Researcher: The target is a YchJ family protein from Oceanospirillales, possibly a single domain of it: MPSPDPTATCPCLSGQLYSRCCAPLHRGQKQAGSAEQLMRSRYSACALGLVDYLITTTQLSQRHLLDRAALSDWLSHSHWQRLEILATEAGGSDDSLGRVEFNAWYQLDGQGELLCHHESSRFIREAGNWVFVDPTVKPRAPGRNSPCPCGSGKKFKRCCADL

The starting nanobody, numbered sequentially along its chain, is: QVQLVESGGSLVQPGGSLRLSCAASGRGFSLYVMGWFRQAPGKEREFVAAISGSGRVTNYADSAKGRFTLSRDNTKNTVYLQMNSLKPDDTAVYYCAASEYPLVGANEERFNYWGQGTQVTVSS

Predicted complex (target, then binder):
């Protein structure tokens, strides 16, 4: 895949140049500072076919449910058109959980129909980094006194249980 | 669009085996995650199993692990659920489903297309 023009607008439609928006995250030079930034960077990765980025920014426990070959094939046949952020809840620099609700519009090869993917995506911190938690795999509830799965070191009841 | 037609549902004795098939029509079968869900009378529809477009990744509900095997044949646009060691609790209408989203997950909200279902009855 050729690299996008550094003067191109970022595919996530933030209004910034790619070089100043998602590119540093895609290149591993920076980590996302918020759940929204991670979500936008994952949308840009879909638009740019960056399979490894989607895998490595998915919650570690869910990565085994992703088939690299199938994901690569799916991205090569999907053409992403528009992203609309509808709402955000938490997901800031001091948070360990975040939610981003959005519409993402795309077309598949050989189909003229514009498809809308609506999602309220959840994000958590793992070892300090924001990662996506796919809603198609419902989180198992940890015991209330168990270590929180986010890696904070707090008990679940004092950390993620309240979100 | 994809259309899904299940077959193979029947009445079996406990401990028996049954193979369900789901034939897909339409384009792009290999791009879809294919899944099976089931609904017993008076219960919510529940996840049974799902398989990635390539067939390399599978996900099974706990109730299915060790007894059910999901496979697909992309040259025939068909997915198969081999069910062994059937129990009365397996009695349900079994639905084939397809998802355009590539994660092999269990949440039915991700599945865009559904068949009409096939009845499996395990008599005591």
């Amino acid at each position: 895949m050729p690299s996008p023009d550094p003067t191109a607008t970022c595919p996530c439609l933030s209004g910034q140049l790619y070089s100043r928006c998602c590119a540093p995250l895609h290149r591993g030079q920076k980590q996302a500072g918020s759940a929204e930034q991670l979500m936008r960077s994952r949308y840009s990765a879909c638009a740019l076919g960056l399979v490894d980025y989607l895998i490595t920014t998915t919650q570690l426990s869910q990565r085994h449910l992703l088939d690299r070959a199938a994901l690569s094939d799916w991205l090569s046949h999907s053409h992403w058109q528009r992203l609309e952020i509808l709402a955000t809840e938490a997901g800031g620099s001091d948070d360990s959980l975040g939610r981003v609700e959005f519409n993402a519009w795309y077309q598949l090869d050989g189909q003229g129909e514009l498809l809308c993917h609506h999602e309220s995506s959840r994000f958590i911190r793992e070892a300090g980094n924001w990662v996506f938690v796919d809603p198609t795999v419902k989180p198992r509830a940890p015991g209330r006194n168990s270590p929180c799965p986010c890696g904070s070191g707090k008990k679940f009841k004092r950390c993620c249980a309240d979100l | 669009q994809v259309q899904l037609v299940e077959s193979g549902g029947s009445l079996v004795q406990p401990g028996g085996s049954l193979r369900l098939s789901c034939a897909a029509s339409g384009r792009g079968f290999s791009l879809y995650v294919m899944g099976w869900f089931r609904q017993a009378p008076g219960k919510e529809r529940e996840f049974v199993a799902a398989i990635s477009g390539s067939g390399r990744v599978t996900n099974y509900a706990d109730s299915a692990k060790g007894r059910f095997t999901l496979s697909r044949d992309n040259t025939k646009n068909t997915v198969y659920l081999q069910m062994n060691s059937l129990k009365p609790d397996d009695t349900a209408v079994y639905y084939c489903a397809a998802s355009e989203y590539p994660l092999v997950g269990a949440n039915e909200e991700r599945f865009n297309y559904w068949g009409q279902g096939t009845q499996v009855t395990v008599s005591s």

Modeller: All the structures and effects discussed here come from computation, and none from experiment.

Researcher: What happens when the nanobody takes V57→N in CDR2 and R110→Y in CDR3?

Modeller: The design ranks far worse than the start. V57 originally rests against the target's L65 and D67, while R110 forms salt bridges with its E119 and D134. The variant has no reliable pose, so its contacts are unknown and neither change can be singled out.

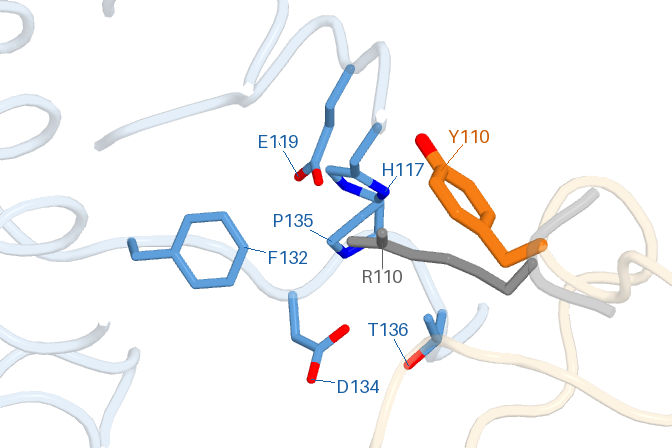
R110→Y near the target's E119, F132 and D134, with the old side chain gray, the new one orange and target residues blue. Each close-up shows one of several predicted models, with close polar atoms joined by dashes; the discussion ignores those that don't recur across predictions.

Researcher: What about V57→I, Y101→N and R110→D, again from the start?

Modeller: Predicted binding is much weaker, with no trustworthy pose. Isoleucine stays close to valine's chemistry, but asparagine removes the ring of Y101, which touches and hydrogen-bonds to the target's D134. Aspartate at 110 would bring negative charge toward E119 and D134, so repulsion is a plausible contributor.

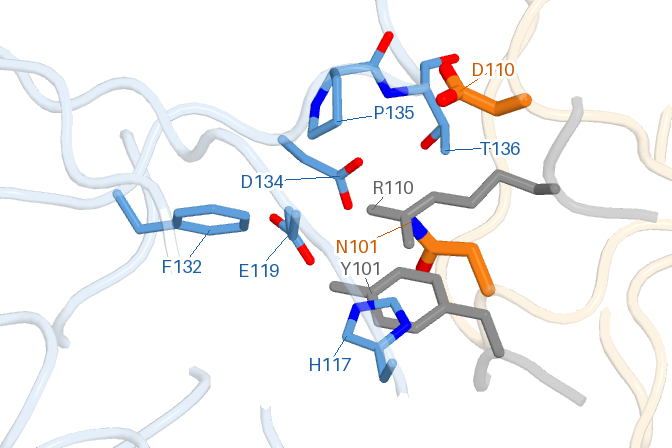
R110→D and Y101→N, with the target's H117, E119 and D134.

Researcher: And S54→D with R110→P?

Modeller: This scores far below the start, and its placement is uncertain too. In CDR2, S54 hydrogen-bonds to the target's D67, where another carboxylate could be repelled. Proline gives up arginine's salt bridges and restricts the backbone. Either could be responsible.

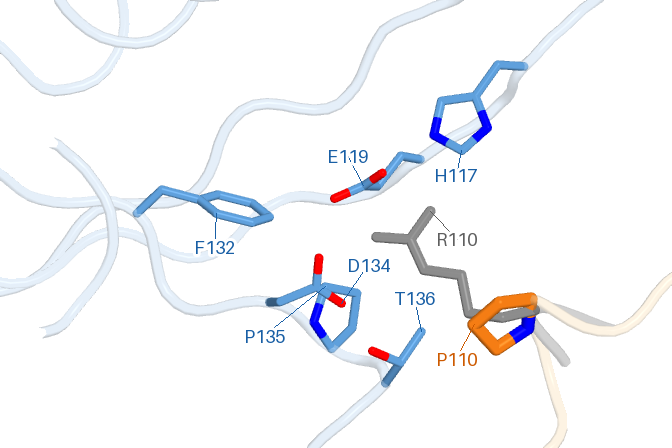
R110→P, laid onto the earlier design's pose, with the target's E119, D134 and T136.

Researcher: How does V57→H fare alongside Y101→S?

Modeller: The predicted effect is strongly negative. Histidine puts a larger, polar ring where valine meets the target's L65, and serine probably cannot reach D134 as tyrosine does. Without a dependable pose these are only guesses, and the start remains the incumbent.

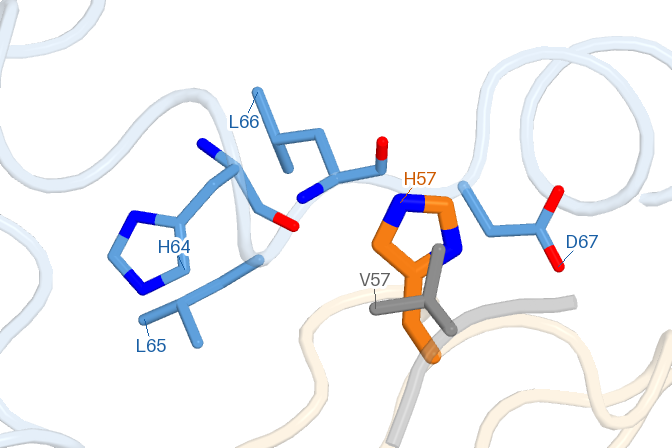
V57→H beside the target's L65, L66 and D67.

Researcher: Suppose the changes are Y101→F, L103→F and R110→Y, all in CDR3.

Modeller: The modelled interface improves, making this the incumbent. The pose shifts, and F101 trades its hydrogen bond to D134 for contact with the target's W74 and F132. F103 keeps leucine's partners, L65, L66 and D134, and also reaches Q62 and F132. Y110 lies against E119, F132 and D134 without salt bridges. Extra aromatic packing may explain the gain, though no single change can claim it. R110→Y also appears in the first design, so its company evidently matters.

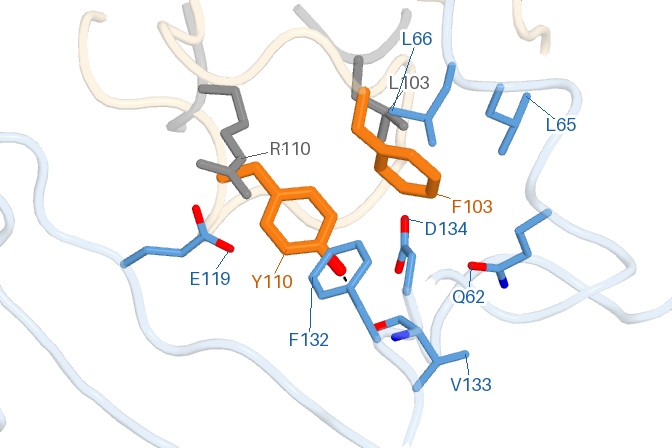
L103→F and R110→Y among the target's Q62, L65, L66, E119, F132 and D134.

Researcher: Building on that, what do S54→T and E100→R do?

Modeller: Predicted binding is stronger, and both are carried forward. T54 preserves the hydrogen bond to the target's D67 and now also nestles against D67, A69 and A70, plausibly thanks to its added methyl group. In CDR3, R100 retains a backbone hydrogen bond to W74 and a hydrogen bond to Y106, but loses glutamate's packing against Y106. The pose moves again, with the binder's F101 leaving F132 for H117, so the credit cannot be divided.

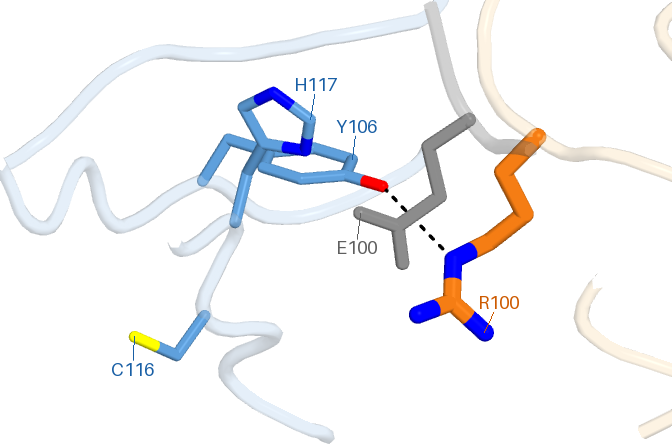
E100→R with the target's Y106, C116 and H117.

Researcher: What does Y110→R do on its own?

Modeller: It ranks better and becomes the incumbent. By now Y110 lies against the target's P135 and T136. Arginine keeps the P135 contact and restores the salt bridges to E119 and D134. This change is isolated, and the likely reason is that a long, positive side chain complements the acidic patch. It also suggests the earlier aromatic design gains despite its tyrosine, although the pose differs.

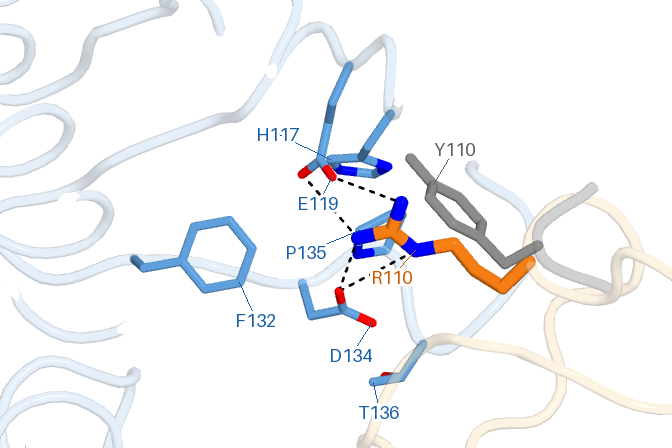
Y110→R with the target's E119, D134, P135 and T136.

Researcher: How about P102→L with G105→M, both in CDR3?

Modeller: The modelled interface deteriorates sharply. P102 sits against the target's L66 and L71, whereas leucine meets L71 and W74. G105 only grazes T136, while methionine presses on D134, which the binder's F103 stops touching. Replacing a rigid proline and a flexible glycine may disturb the shape of the loop.

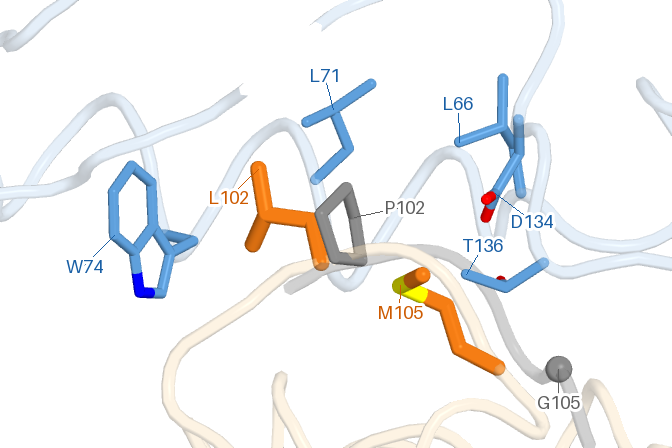
P102→L and G105→M with the target's L66, L71, W74, D134 and T136.

Researcher: And P102→M alone?

Modeller: It scores below the incumbent. Methionine reaches the target's A70, L71 and W74 but, like leucine, lets go of L66. I infer that proline's compact ring or its backbone constraint matters more here than added hydrophobic bulk.

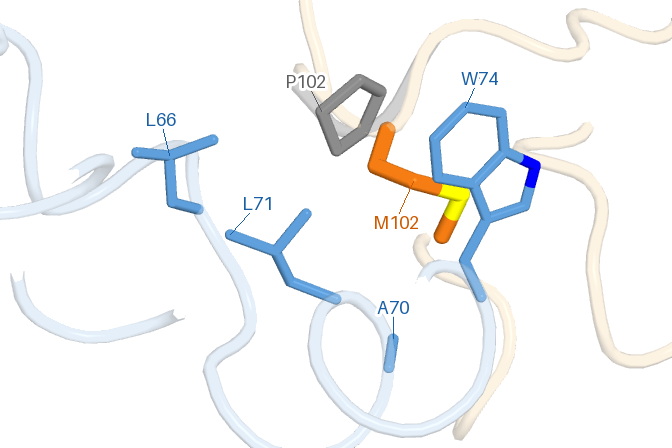
P102→M with the target's L66, A70, L71 and W74.

Researcher: What comes of F103→D?

Modeller: Predicted binding is far weaker. The incumbent's F103 is surrounded by the target's T58, Q62, L66, F132, D134 and T136. Aspartate forfeits that packing and sets a negative charge near D134, while the neighbouring binder residue V104 loses its packing against L65. Lost burial and repulsion probably both contribute.

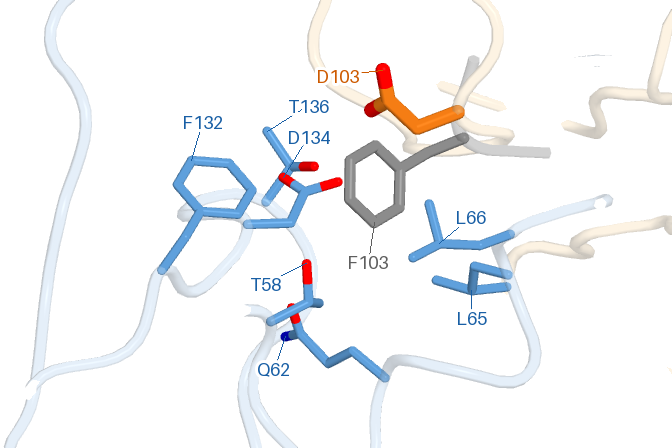
F103→D among the target's T58, Q62, L66, F132, D134 and T136.

Researcher: What if Y32→Q in CDR1 accompanies N107→D in CDR3?

Modeller: The pair ranks much worse. Position 32 only brushes the target, at L108 before and at A70 and W74 after. N107 hydrogen-bonds to the backbone of P135 and T136 and lies along T136, V137 and K138. Aspartate holds on only to T136 and brings like charge near D134. Its side chain cannot donate a hydrogen bond as asparagine's does, which may matter. The pose also shifts, and the binder's L31 leaves D73 and H77, so the cause may be shared.

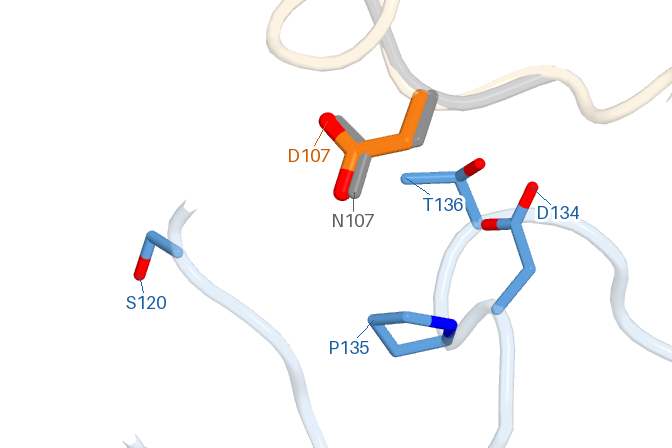
N107→D, with the old binder laid onto the new pose, near the target's D134, P135 and T136.

Researcher: What is the effect of S30→G in CDR1 plus E109→G in CDR3?

Modeller: The predicted effect is negative. Position 30 has no consistent target contact either way, and E109 gives up only a marginal touch on the target's K138. The contacts do not explain this result, though glycines might loosen the loops.

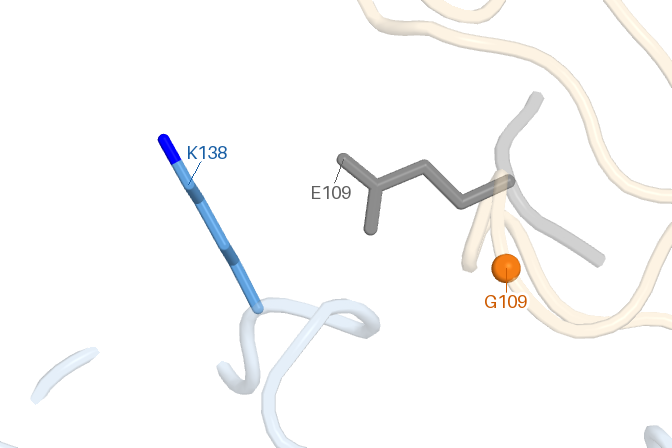
E109→G near the target's K138.

Researcher: Take R27→Y in CDR1, with R100→K and G105→P.

Modeller: That scores far below the incumbent. R27 hydrogen-bonds to the backbone of the target's G110, whereas tyrosine merely skims that loop. K100 keeps the backbone bond to W74 but loses the bond to Y106, which both glutamate and arginine make. P105 grazes T136 as glycine does, yet the binder's V104 no longer packs against L65. Lost hydrogen bonds and a stiffened loop are both candidates.

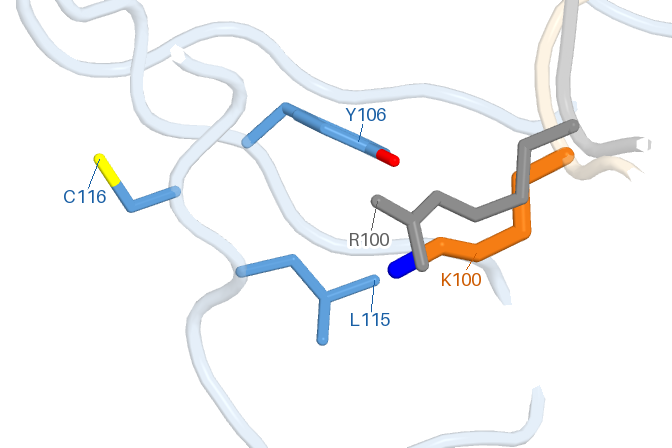
R100→K with the target's Y106, L115 and C116.

Researcher: How do G53→Y in CDR2 and N107→Y compare with the incumbent?

Modeller: The modelled interface deteriorates. Y53 makes only glancing contact with the target's A70 and D73, little more than glycine. Y107 stays on T136 but loses the P135 hydrogen bond and the contacts with V137 and K138. The binder's Y32 gains D73 and W74, while L31 loses D73 and H77 and T54 loses A69. Both replacements of N107 shed the same contacts, which suggests asparagine fits this stretch, though neither is tested alone.

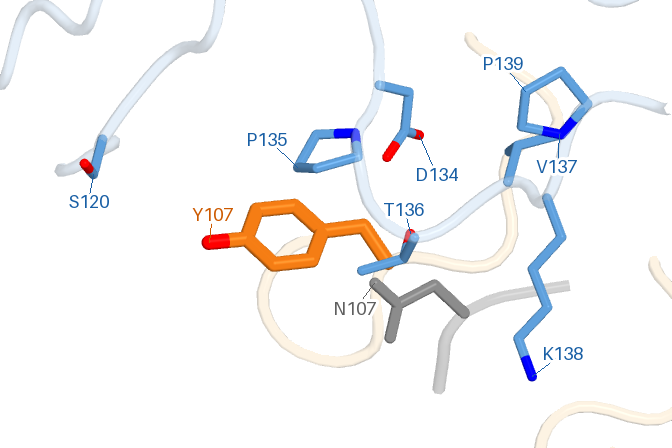
N107→Y along the target's P135, T136, V137 and K138.

Researcher: And F101→L?

Modeller: Predicted binding is essentially unchanged, so the incumbent stays. Leucine leans on the target's H117 just as phenylalanine does, suggesting that this contact does not require an aromatic ring.

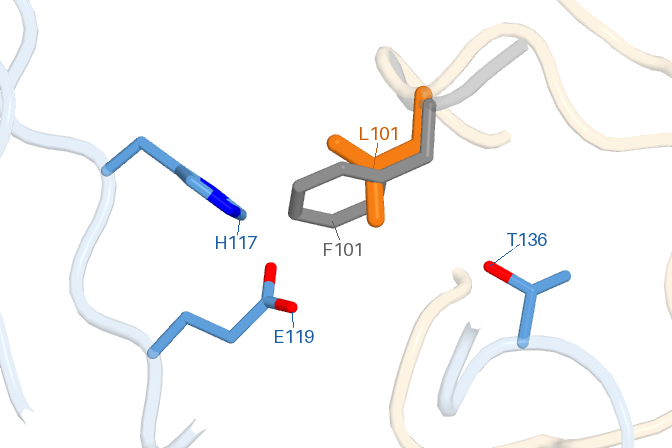
F101→L with the target's H117, E119 and T136.

Researcher: Which design is best overall?

Modeller: The one carrying S54→T, E100→R, Y101→F and L103→F, with arginine back at 110. It ranks far better than the start and has a confidently predicted interface: QVQLVESGGSLVQPGGSLRLSCAASGRGFSLYVMGWFRQAPGKEREFVAAISGTGRVTNYADSAKGRFTLSRDNTKNTVYLQMNSLKPDDTAVYYCAASRFPFVGANEERFNYWGQGTQVTVSS

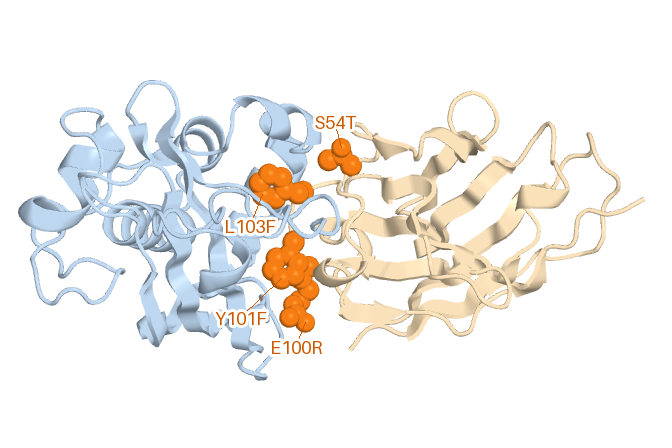
The whole final complex, with the target pale blue, the binder pale orange and side chains that differ from the start as orange spheres.

Researcher: What does this target want from a binder?

Modeller: The predictions favor an interface carried mainly by CDR3. The clearest preferences come from single changes: arginine at 110 for the target's E119 and D134, proline at 102 against L66 and L71, and a large hydrophobic side chain such as phenylalanine at 103, between L66 and F132. Position 101 accepts phenylalanine or leucine against H117.

With less direct evidence, they favor asparagine at 107 along the target's P135 to K138, a side chain at 100 that hydrogen-bonds to Y106, and a small hydroxyl-bearing residue at 54 for D67. In the final model, the binder's V104 and A106 also bond backbone to backbone with L65 and T136, while V57 covers L65 and L31 meets D73, W74 and H77.

Above all, the predictions argue against negative charge close to the target's D134, since every design with aspartate at 103, 107 or 110 ranks far worse. They also disfavor longer side chains in place of P102 and, more tentatively, replacing G105.